Target, a DUF4251 domain-containing protein from Bacteroidota: MKTKALTLIFFLQLLFVTTFAQKNAGLGTLLNKNAEFIFPQTPEKISVVLKVKPIFTEDASEEQNAKWITKSGLALYGTLGNNRSINEIWFDIPDDKFLIISGLPYHLTLNQTTVQEALVKFKKNKVKKTMPEMYGALEGGTELEVKIGNRYVTLFFDRKNLLKSASILLGFIDPAAG

Starting design, a 78-residue minibinder: MEISDEKIRYLKSRVRFHVQRVFIPSVDPLKMTVFRDGDKAFIKAEVGDHVILVSGKKDDFILRHYDENGELIDKARL

Structure prediction before any mutation:
């Protein structure tokens, strides 16, 4: 039995996958030294760092939303709150293209980070795991909701347990509590 | 007890994610109308000829996506 040859072939396959077609998100100074997305944040700062003009939209609740499509193929979607401050940021790849994009917050990598790797990474946090029934690439997948300080981090994995999207929602105390 | 603004933001966030990822990459505007009554909420979202409804109370909400023919094509518990 050629166990050493099989082990080497397996490692070469892992190296090939991890190095081939991998791009960096290009978030730069939008992340701090701990790879956390920096809040408060503005669409102007995001646009400068990404070197991309956003597309702005509004919903019926008078909230503005912004979309950036980067050169790597990564899309950022932001929701603006008071004073045009970003209070939610989404990281996704439009049209569910299979692109391996590293350099997301918390050192996450789209199309490479697995559910198990994320559970290990966030083992000290409160994590809620669900398996929503959604159509398309996320059907049969997994959702992780992770609370990190005042941040709600949501990770969406496909049925192959690969990370497809991430979001960070900045939490606050509800002033309307009655 | 009343549904919080933070919960409403979350529900709207899930609708935006659904539209962005599942249905439409960019073109038609997303129109959302939010109704709340105590701990209940209802969100109607429209994009093109599709309708997305979110309804429920407290922590028990369901998203339903209807196509241009009014047929239910997706459903998720939020």
């Amino acid at each position: 039995m050629k166990t050493k040859a099989l082990t080497l072939i397996f490692f070469l396959q892992l190296l090939f996958v991890t190095t081939f077609a991998q791009k960096n998100a290009g978030l730069g100074t939008l992340l701090n030294k701990n790879a956390e997305f920096i809040f408060p944040q503005t669409p102007e700062k995001i646009s400068v760092v990404l070197k991309v003009k956003p597309i702005f939209t509004e919903d019926a609740s008078e909230e503005q939303n912004a979309k950036w499509i980067t050169k790597s193929g990564l899309a950022l979607y932001g929701t603006l709150g008071n004073n045009r401050s970003i209070n939610e940021i989404w990281f996704d790849i439009p049209d569910d293209k299979f692109l391996i994009i590293s350099g997301l917050p918390y050192h996450l990598t789209l199309n490479q980070t697995t559910v198990q790797e994320a559970l290990v990474k966030f083992k000290k946090n409160k994590v809620k795991k669900t398996m929503p029934e959604m159509y398309g690439a996320l059907e049969g997948g997994t959702e992780l909701e992770v609370k990190i300080g005042n941040r709600y981090v949501t990770l969406f994995f496909d049925r192959k347990n690969l990370l497809k999207s991430a979001s960070i929602l900045l939490g606050f105390i509800d002033p309307a509590a009655g | 007890m009343e549904i919080s603004d933070e919960k409403i933001r979350y529900l709207k966030s899930r609708v935006r994610f659904h539209v962005q990822r599942v249905f439409i990459p960019s073109v038609d505007p997303l129109k959302m109308t939010v109704f709340r009554d105590g701990d209940k909420a209802f969100i109607k979202a429209e994009v093109g000829d599709h309708v997305i409804l979110v309804s429920g109370k407290k922590d028990d909400f369901i998203l339903r996506h209807y196509d241009e023919n009014g047929e239910l094509i997706d459903k998720a518990r939020l």

The target site lies mostly on beta strands. It offers aromatic side chains (Y77, W90, Y152, F156) and acidic ones (D59, E63, E88, D92, E143, E145), with loops supplying P94, M134 and Y135. All structures and outcomes here are computed predictions, untested by experiment.

Each variant is built from the best design so far, called the reference, and compared with it. The first reference is the starting design, which has no reliable placement on the target.

## Variant 1

Binder V22 sits in helix 1 and I73 in strand 5, neither with known contacts. What verdict would you give V22Y+I73V for binding the target?

Prediction: Neutral; computed binding is about flat. The binder still has no settled position, so contacts offer no explanation. Neither edit is kept.

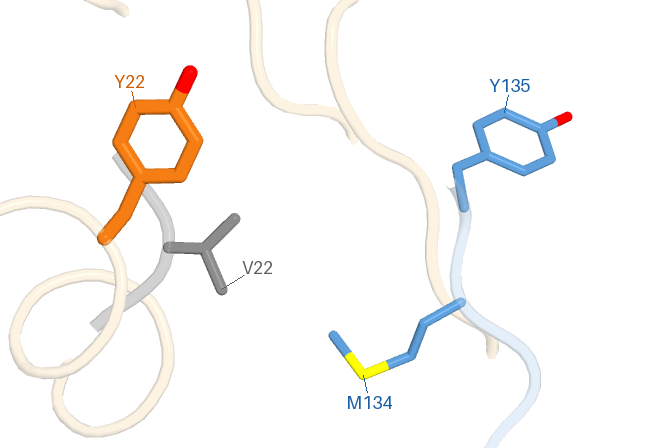
V22Y near target M134 and Y135, with the old side chain gray, the new one orange and target residues blue. These views use one predicted model apiece and draw its polar contacts as dashes; some don't hold up in repeat predictions, and the text doesn't count them.

## Variant 2

Binder E6 and F17 both lie in helix 1, their partners unknown. Does E6L+F17L leave the binder binding better or worse than the reference?

Prediction: Worse, as modelled. The variant cannot be placed reliably, and the effects of removing a charge and an aromatic ring cannot be separated. The pair is dropped.

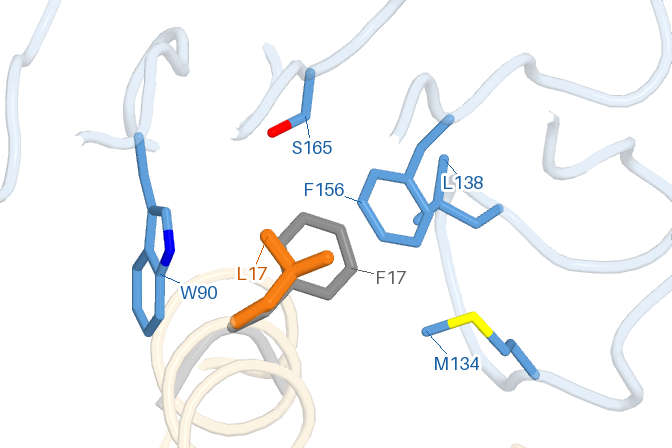
F17L with target W90, L138 and F156.

## Variant 3

Binder S13 is in helix 1 and K75 in strand 5, again without assigned contacts. Is the interaction likely to be reinforced by S13R+K75E?

Prediction: No, it is expected to be undermined. Both edits alter charge, but there is no dependable complex to show why they fare poorly. The reference stays.

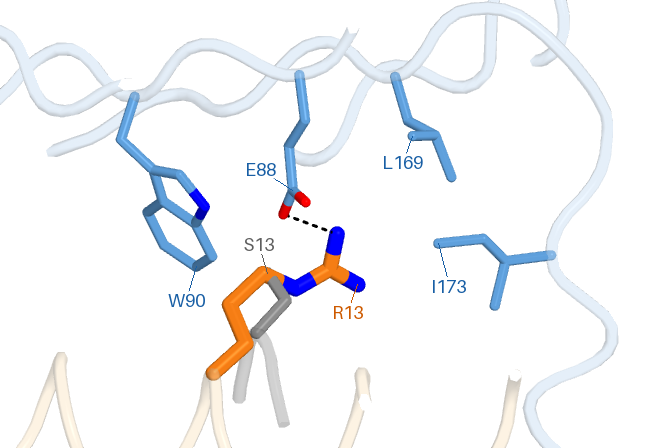
S13R with target E88, W90 and L169.

## Variant 4

Binder R21 lies in helix 1 and P25 in the following loop, with no partners established. Does R21N+P25I strengthen or weaken the complex?

Prediction: It weakens the modelled complex. A positive charge and a backbone constraint disappear together, and the uncertain placement leaves the cause open. Both edits are discarded.

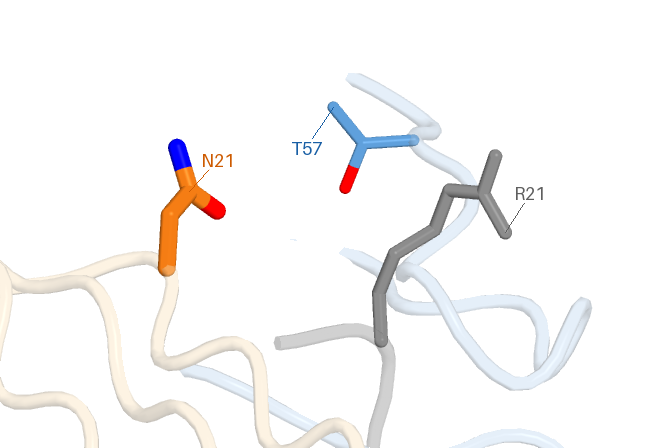
R21N near target T57, with the old binder superimposed on the new pose.

## Variant 5

Neither S13 in the binder's helix nor M32 in its strand 1 has defined contacts. Would S13R+M32F make the binder better?

Prediction: Probably not; it looks worse and is set aside. S13R has now lost with different companions, which hints that arginine is a poor fit here, though no trustworthy structure supports that inference.

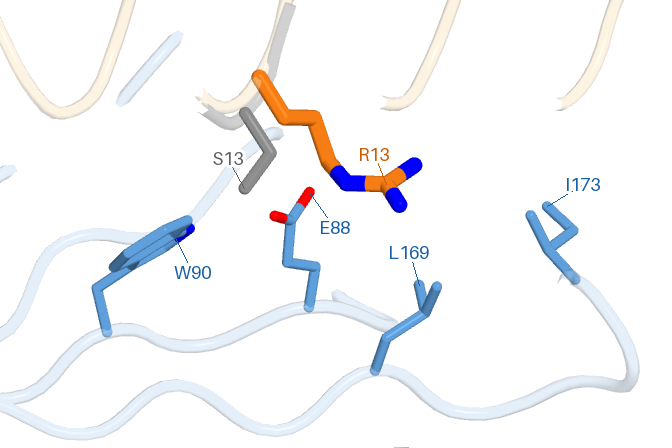
S13R beside target E88, W90 and I173.

## Variant 6

Binder R16 and R21 are helix arginines whose partners are unresolved. What happens to affinity when R16Q+R21Y is introduced?

Prediction: Computed affinity falls, and the reference stands. Losing positive charge could be costly against so acidic a site, but the binder's position remains too uncertain to tell.

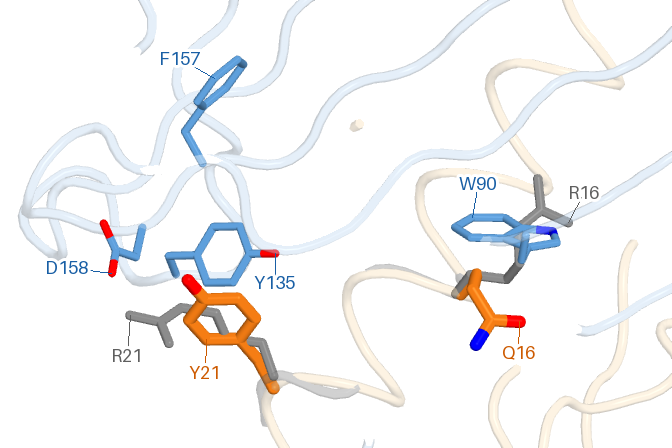
R16Q+R21Y with target W90, Y135, F157 and D158, the old binder superimposed on the new pose.

## Variant 7

Binder E6 and Y10 sit one helical turn apart, with no contacts yet defined. What verdict would you give E6L+Y10I?

Prediction: Favourable; predicted binding goes up, and this becomes the reference. The binder now takes a definite position, with L6 against target Y152 and G171, and I10 against target L169. A nonpolar patch on the helix plausibly suits this surface. E6L also appeared in losing variant 2, so it does not guarantee a gain.

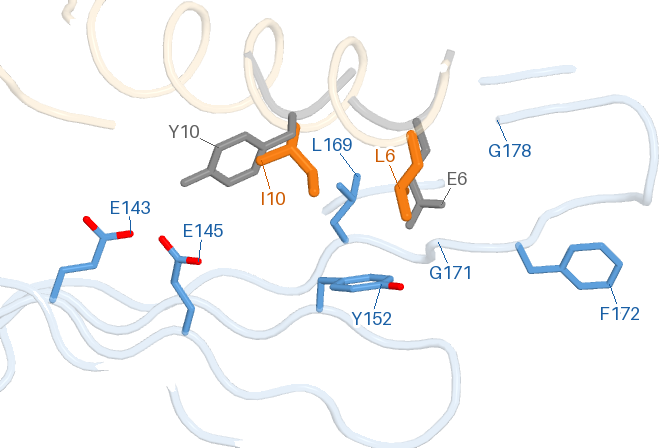
E6L+Y10I with target Y152, L169 and G171.

## Variant 8

Binder H18, in the helix, has no consistent partner, while loop residue P25 grazes target K67. Does H18Y+P25N leave binding better or worse?

Prediction: Far better, as modelled, and both edits are carried forward. Y18 rests on target Y135, while N25 still only brushes K67. Elsewhere, binder R9 meets target F172, binder R16 meets target T79, and binder Q20 gains a backbone hydrogen bond with target K67. Binder K12 loses its salt bridge to target E63, and binder F17 leaves target F156. The aromatic pairing may help, as may freeing the loop from proline.

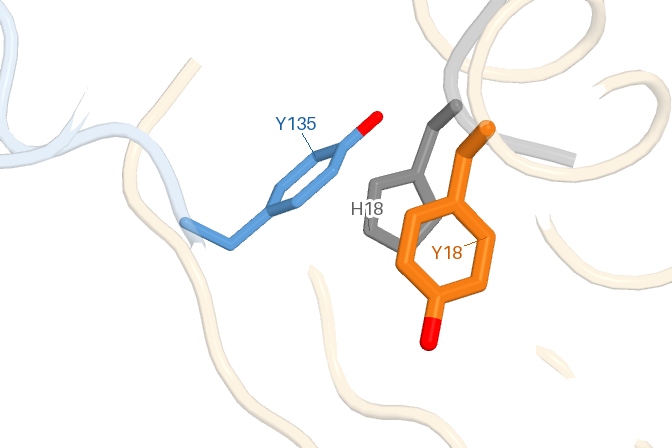
H18Y beside target Y135.

## Variant 9

Binder R14, in the helix, forms salt bridges with target E143 and E145 and lies against F156. Binder L30, in strand 1, pairs its backbone with target E58 and A60 and touches D59. Is R14K+L30I likely to reinforce the interaction?

Prediction: Yes, reinforcement is expected, and the variant becomes the reference. K14 keeps the arginine's contacts, and I30 keeps the backbone pairing without touching D59. Binder F17 regains target F156, binder R9 trades target F172 for a hydrogen bond to the N87 backbone, and binder K7 approaches the like-charged target K128. Isoleucine's preference for strands may contribute, but neither edit is tested alone.

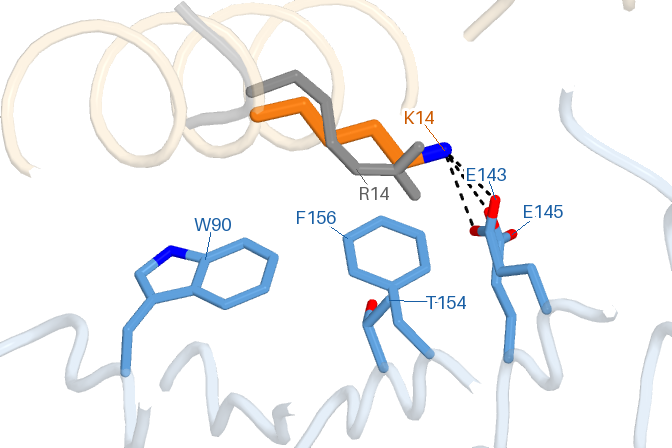
R14K with target E143, E145 and F156.

## Variant 10

Binder helix residue F17 nestles among target Y77, W90, D92, F156 and S165, while binder I30 pairs with the backbone of target E58 and A60. Does F17W+I30N strengthen or weaken the complex?

Prediction: It greatly weakens the computed complex and is rejected. The binder shifts, with W17 touching target W90, L138 and F156 and hydrogen bonding to S165. N30 loses the backbone pairing, and binder S13 and Q20 lose hydrogen bonds, although binder K12 gains salt bridges. The larger ring may fit poorly, or asparagine may unsettle the strand.

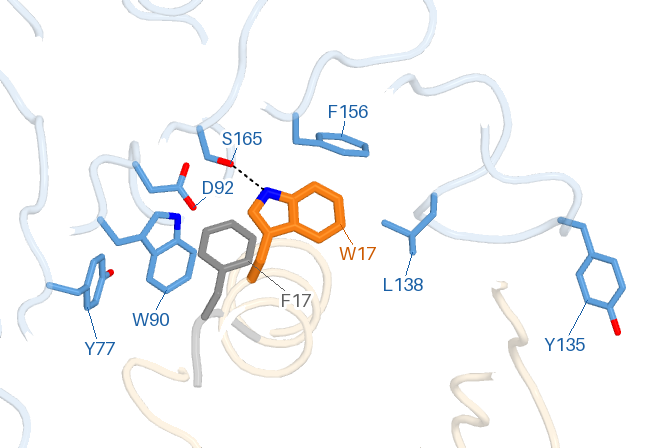
F17W among target Y77, W90, F156 and S165.

## Variant 11

Binder loop residue I24 lies against target K67, I69 and P94, with a backbone hydrogen bond to K67. Binder A76, in strand 5, touches target M134. Would I24K+A76K make the binder better?

Prediction: Probably not; it looks far worse, so the reference stays. In a shifted complex, K24 forms salt bridges with target D92 and D95, and K76 with target E143. The original contacts of both positions vanish, suggesting that new charge pairs cannot replace that nonpolar packing.

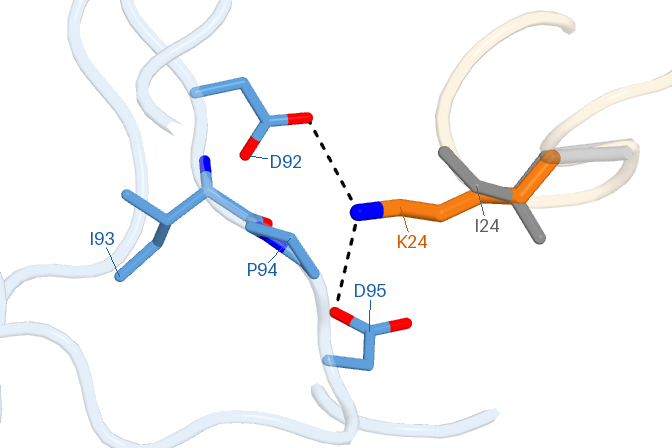
I24K with target D92, I93, P94 and D95, the old binder superimposed on the new pose.

## Variant 12

In the reference's helix, Y18 now lacks a persistent contact, while Q20 hydrogen bonds to target K67 and lies against K67 and Y77. What happens to affinity with Y18F+Q20D?

Prediction: Predicted affinity falls sharply, and neither edit is kept. The binder can no longer be placed reliably. Aspartate may be too short to replace glutamine, and its charge unwelcome at an acidic site, though the lost tyrosine hydroxyl could also matter.

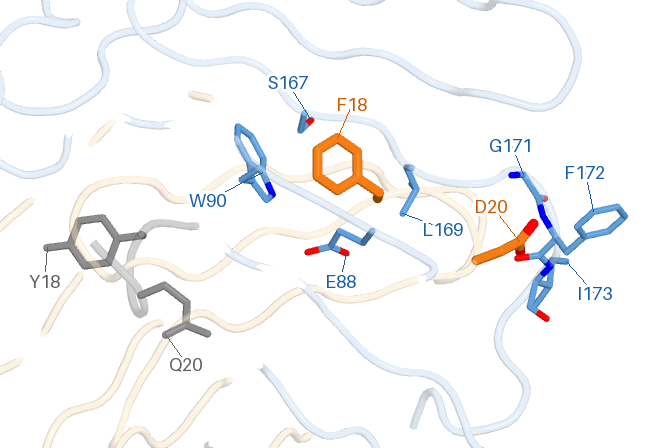
Y18F+Q20D with target E88, W90 and L169, the variant superimposed on the earlier design's pose.

## Variant 13

Binder K12, in the helix, skims target S61, and the binder's terminal L78 lightly touches target M134 and E143. What verdict would you give K12V+L78Y?

Prediction: Unfavourable; modelled binding goes down, and the pair is dropped. Y78 settles against target M134 and binder K75 against target Y135, but binder R9 and R16 lose target N87 and T79, respectively. Valine's poor fit to helices might outweigh the added packing.

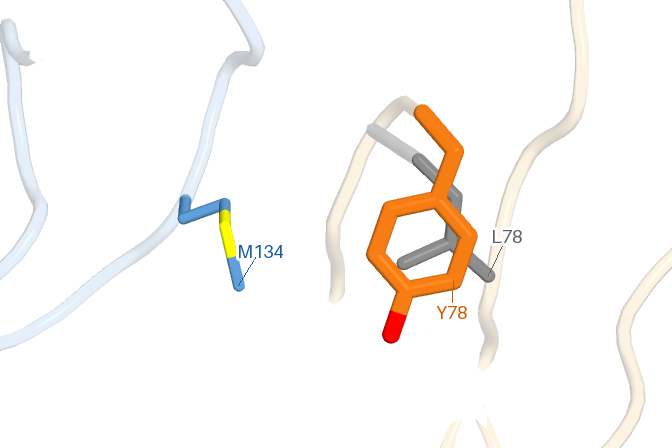
L78Y beside target M134.

## Variant 14

Binder R64, in strand 4, has no regular target partner, and D74, in strand 5, just reaches target Y135. Does R64E+D74S leave binding better or worse?

Prediction: Better, as computed, making this the reference. E64 and S74 engage the target no more than their predecessors, though binder A76 now also touches target Y135. The edited residues' contacts do not explain the gain, which may be indirect.

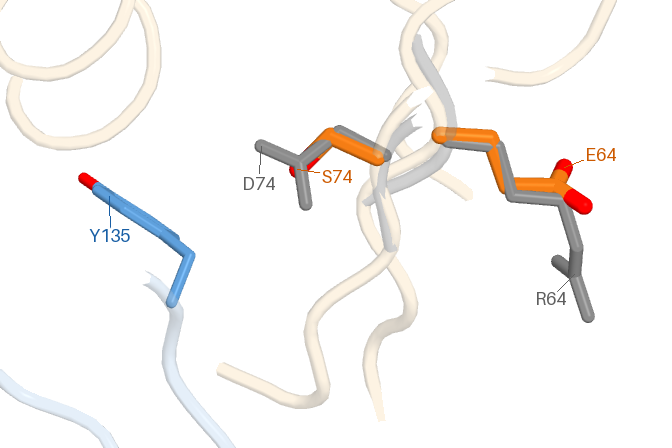
R64E+D74S with target Y135.

## Variant 15

Binder F17 sits among target Y77, W90, D92, L138, F156 and S165, and binder A76 rests on target M134 and Y135. Is F17K+A76M likely to reinforce the interaction?

Prediction: No, it is expected to be severely undermined, and the reference holds. The binder moves: K17 forms a salt bridge with target E88 while still touching W90 and F156, and M76 lies against target E133. Binder S13 and Q20 lose hydrogen bonds. Lysine probably cannot fill the ring's place, and methionine may fit less neatly than alanine.

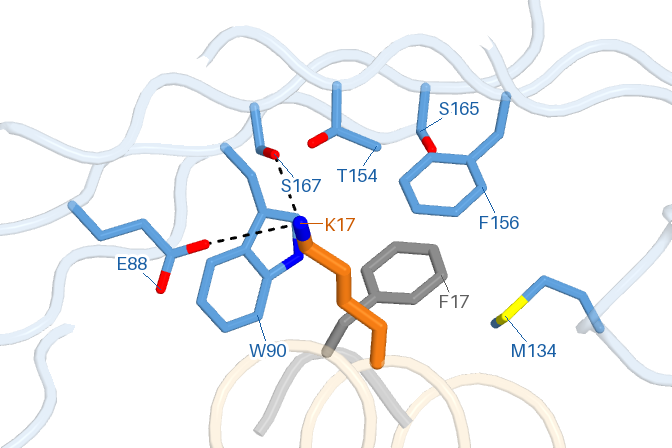
F17K with target E88, W90, F156 and S167.

## Variant 16

Binder R21 forms salt bridges with target D92 and D96, hydrogen bonds to the I93 backbone and leans on Y77 and P94. Binder I30 pairs with target E58 and A60. Does R21L+I30N strengthen or weaken the complex?

Prediction: It weakens the modelled complex drastically and is discarded. No dependable placement survives. Leucine cannot supply arginine's polar contacts, a plausible cause, but I30N also featured in the heavy loss of variant 10.

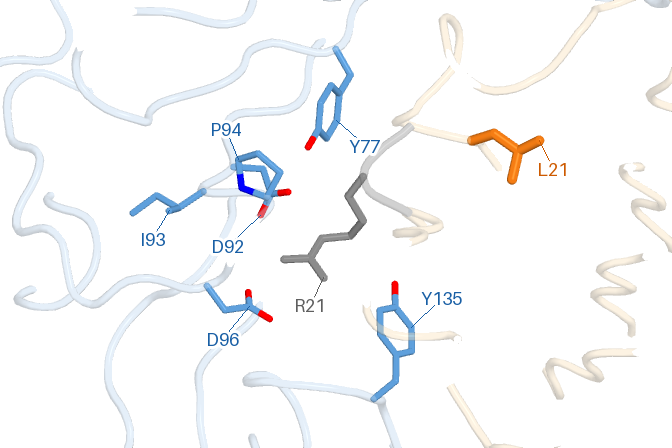
R21L with target Y77, D92, P94 and D96, the variant superimposed on the earlier design's pose.

## Variant 17

Binder K12 only grazes target S61, while binder A76 contacts target M134 and Y135. Would K12R+A76G make the binder better?

Prediction: Probably not; it looks far worse and is not kept. R12 gains salt bridges to target D59 and E63 and a hydrogen bond to S61, but G76 scarcely reaches the target. Binder K14 loses target F156, and binder R21 its bridge to target D96. Glycine may loosen the strand and its packing, or R12 may tug the helix away from other partners.

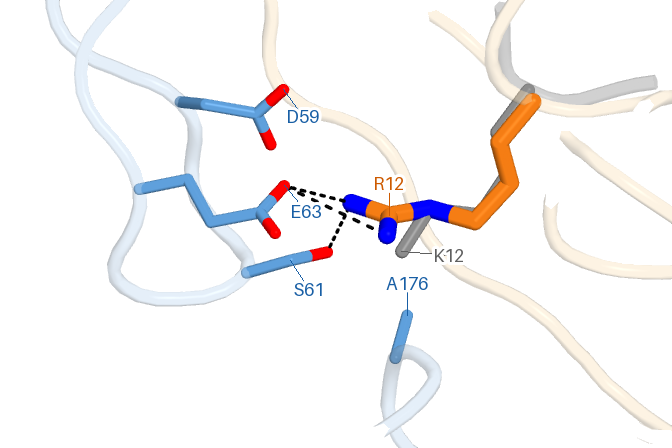
K12R with target D59, S61 and E63.

## The resulting design

The best design is variant 14, carrying E6L+Y10I+R14K+H18Y+P25N+L30I+R64E+D74S. It has a confidently modelled interface and is predicted to bind far better than the start.

Its sequence: MEISDLKIRILKSKVRFYVQRVFINSVDPIKMTVFRDGDKAFIKAEVGDHVILVSGKKDDFILEHYDENGELISKARL

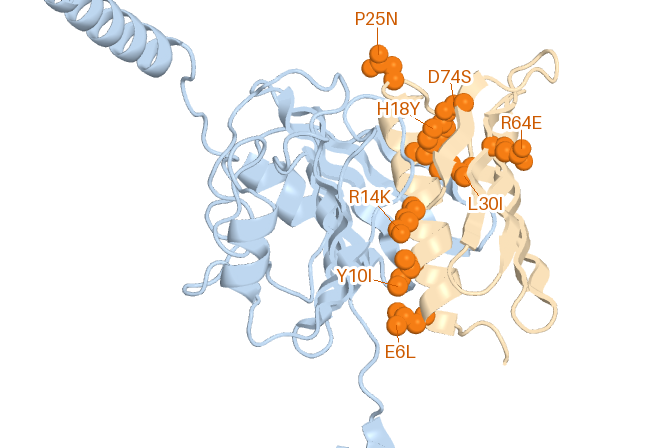
The final complex, with the target pale blue, the binder pale orange and side chains that differ from the start as orange spheres.

## What does this target want from a binder?

The predictions favour a helix with an aromatic centre and positive flanks. Binder F17 fits among target Y77, W90 and F156. Around it, binder K14 pairs with target E143 and E145, binder R16 with target D59, E63 and E88, and binder R21 with target D92 and D96. Neutral polar residues supply hydrogen bonds, from binder S13 to target E88 and W90 and from binder Q20 to target K67.

At the edges, they favour nonpolar side chains at binder positions 6 and 24, a strand-friendly residue at 30 for backbone pairing, and Y18 and a small A76 against the target loop bearing Y135.

They discourage replacing binder F17, neutralising R21, adding charge at 13, 20 or 24, putting asparagine at 30, and enlarging or shrinking A76. Because edits came in pairs, these preferences are inferences. Several variants gain salt bridges yet fare far worse, so the predictions favour preserving existing packing and backbone hydrogen bonds over adding charge pairs.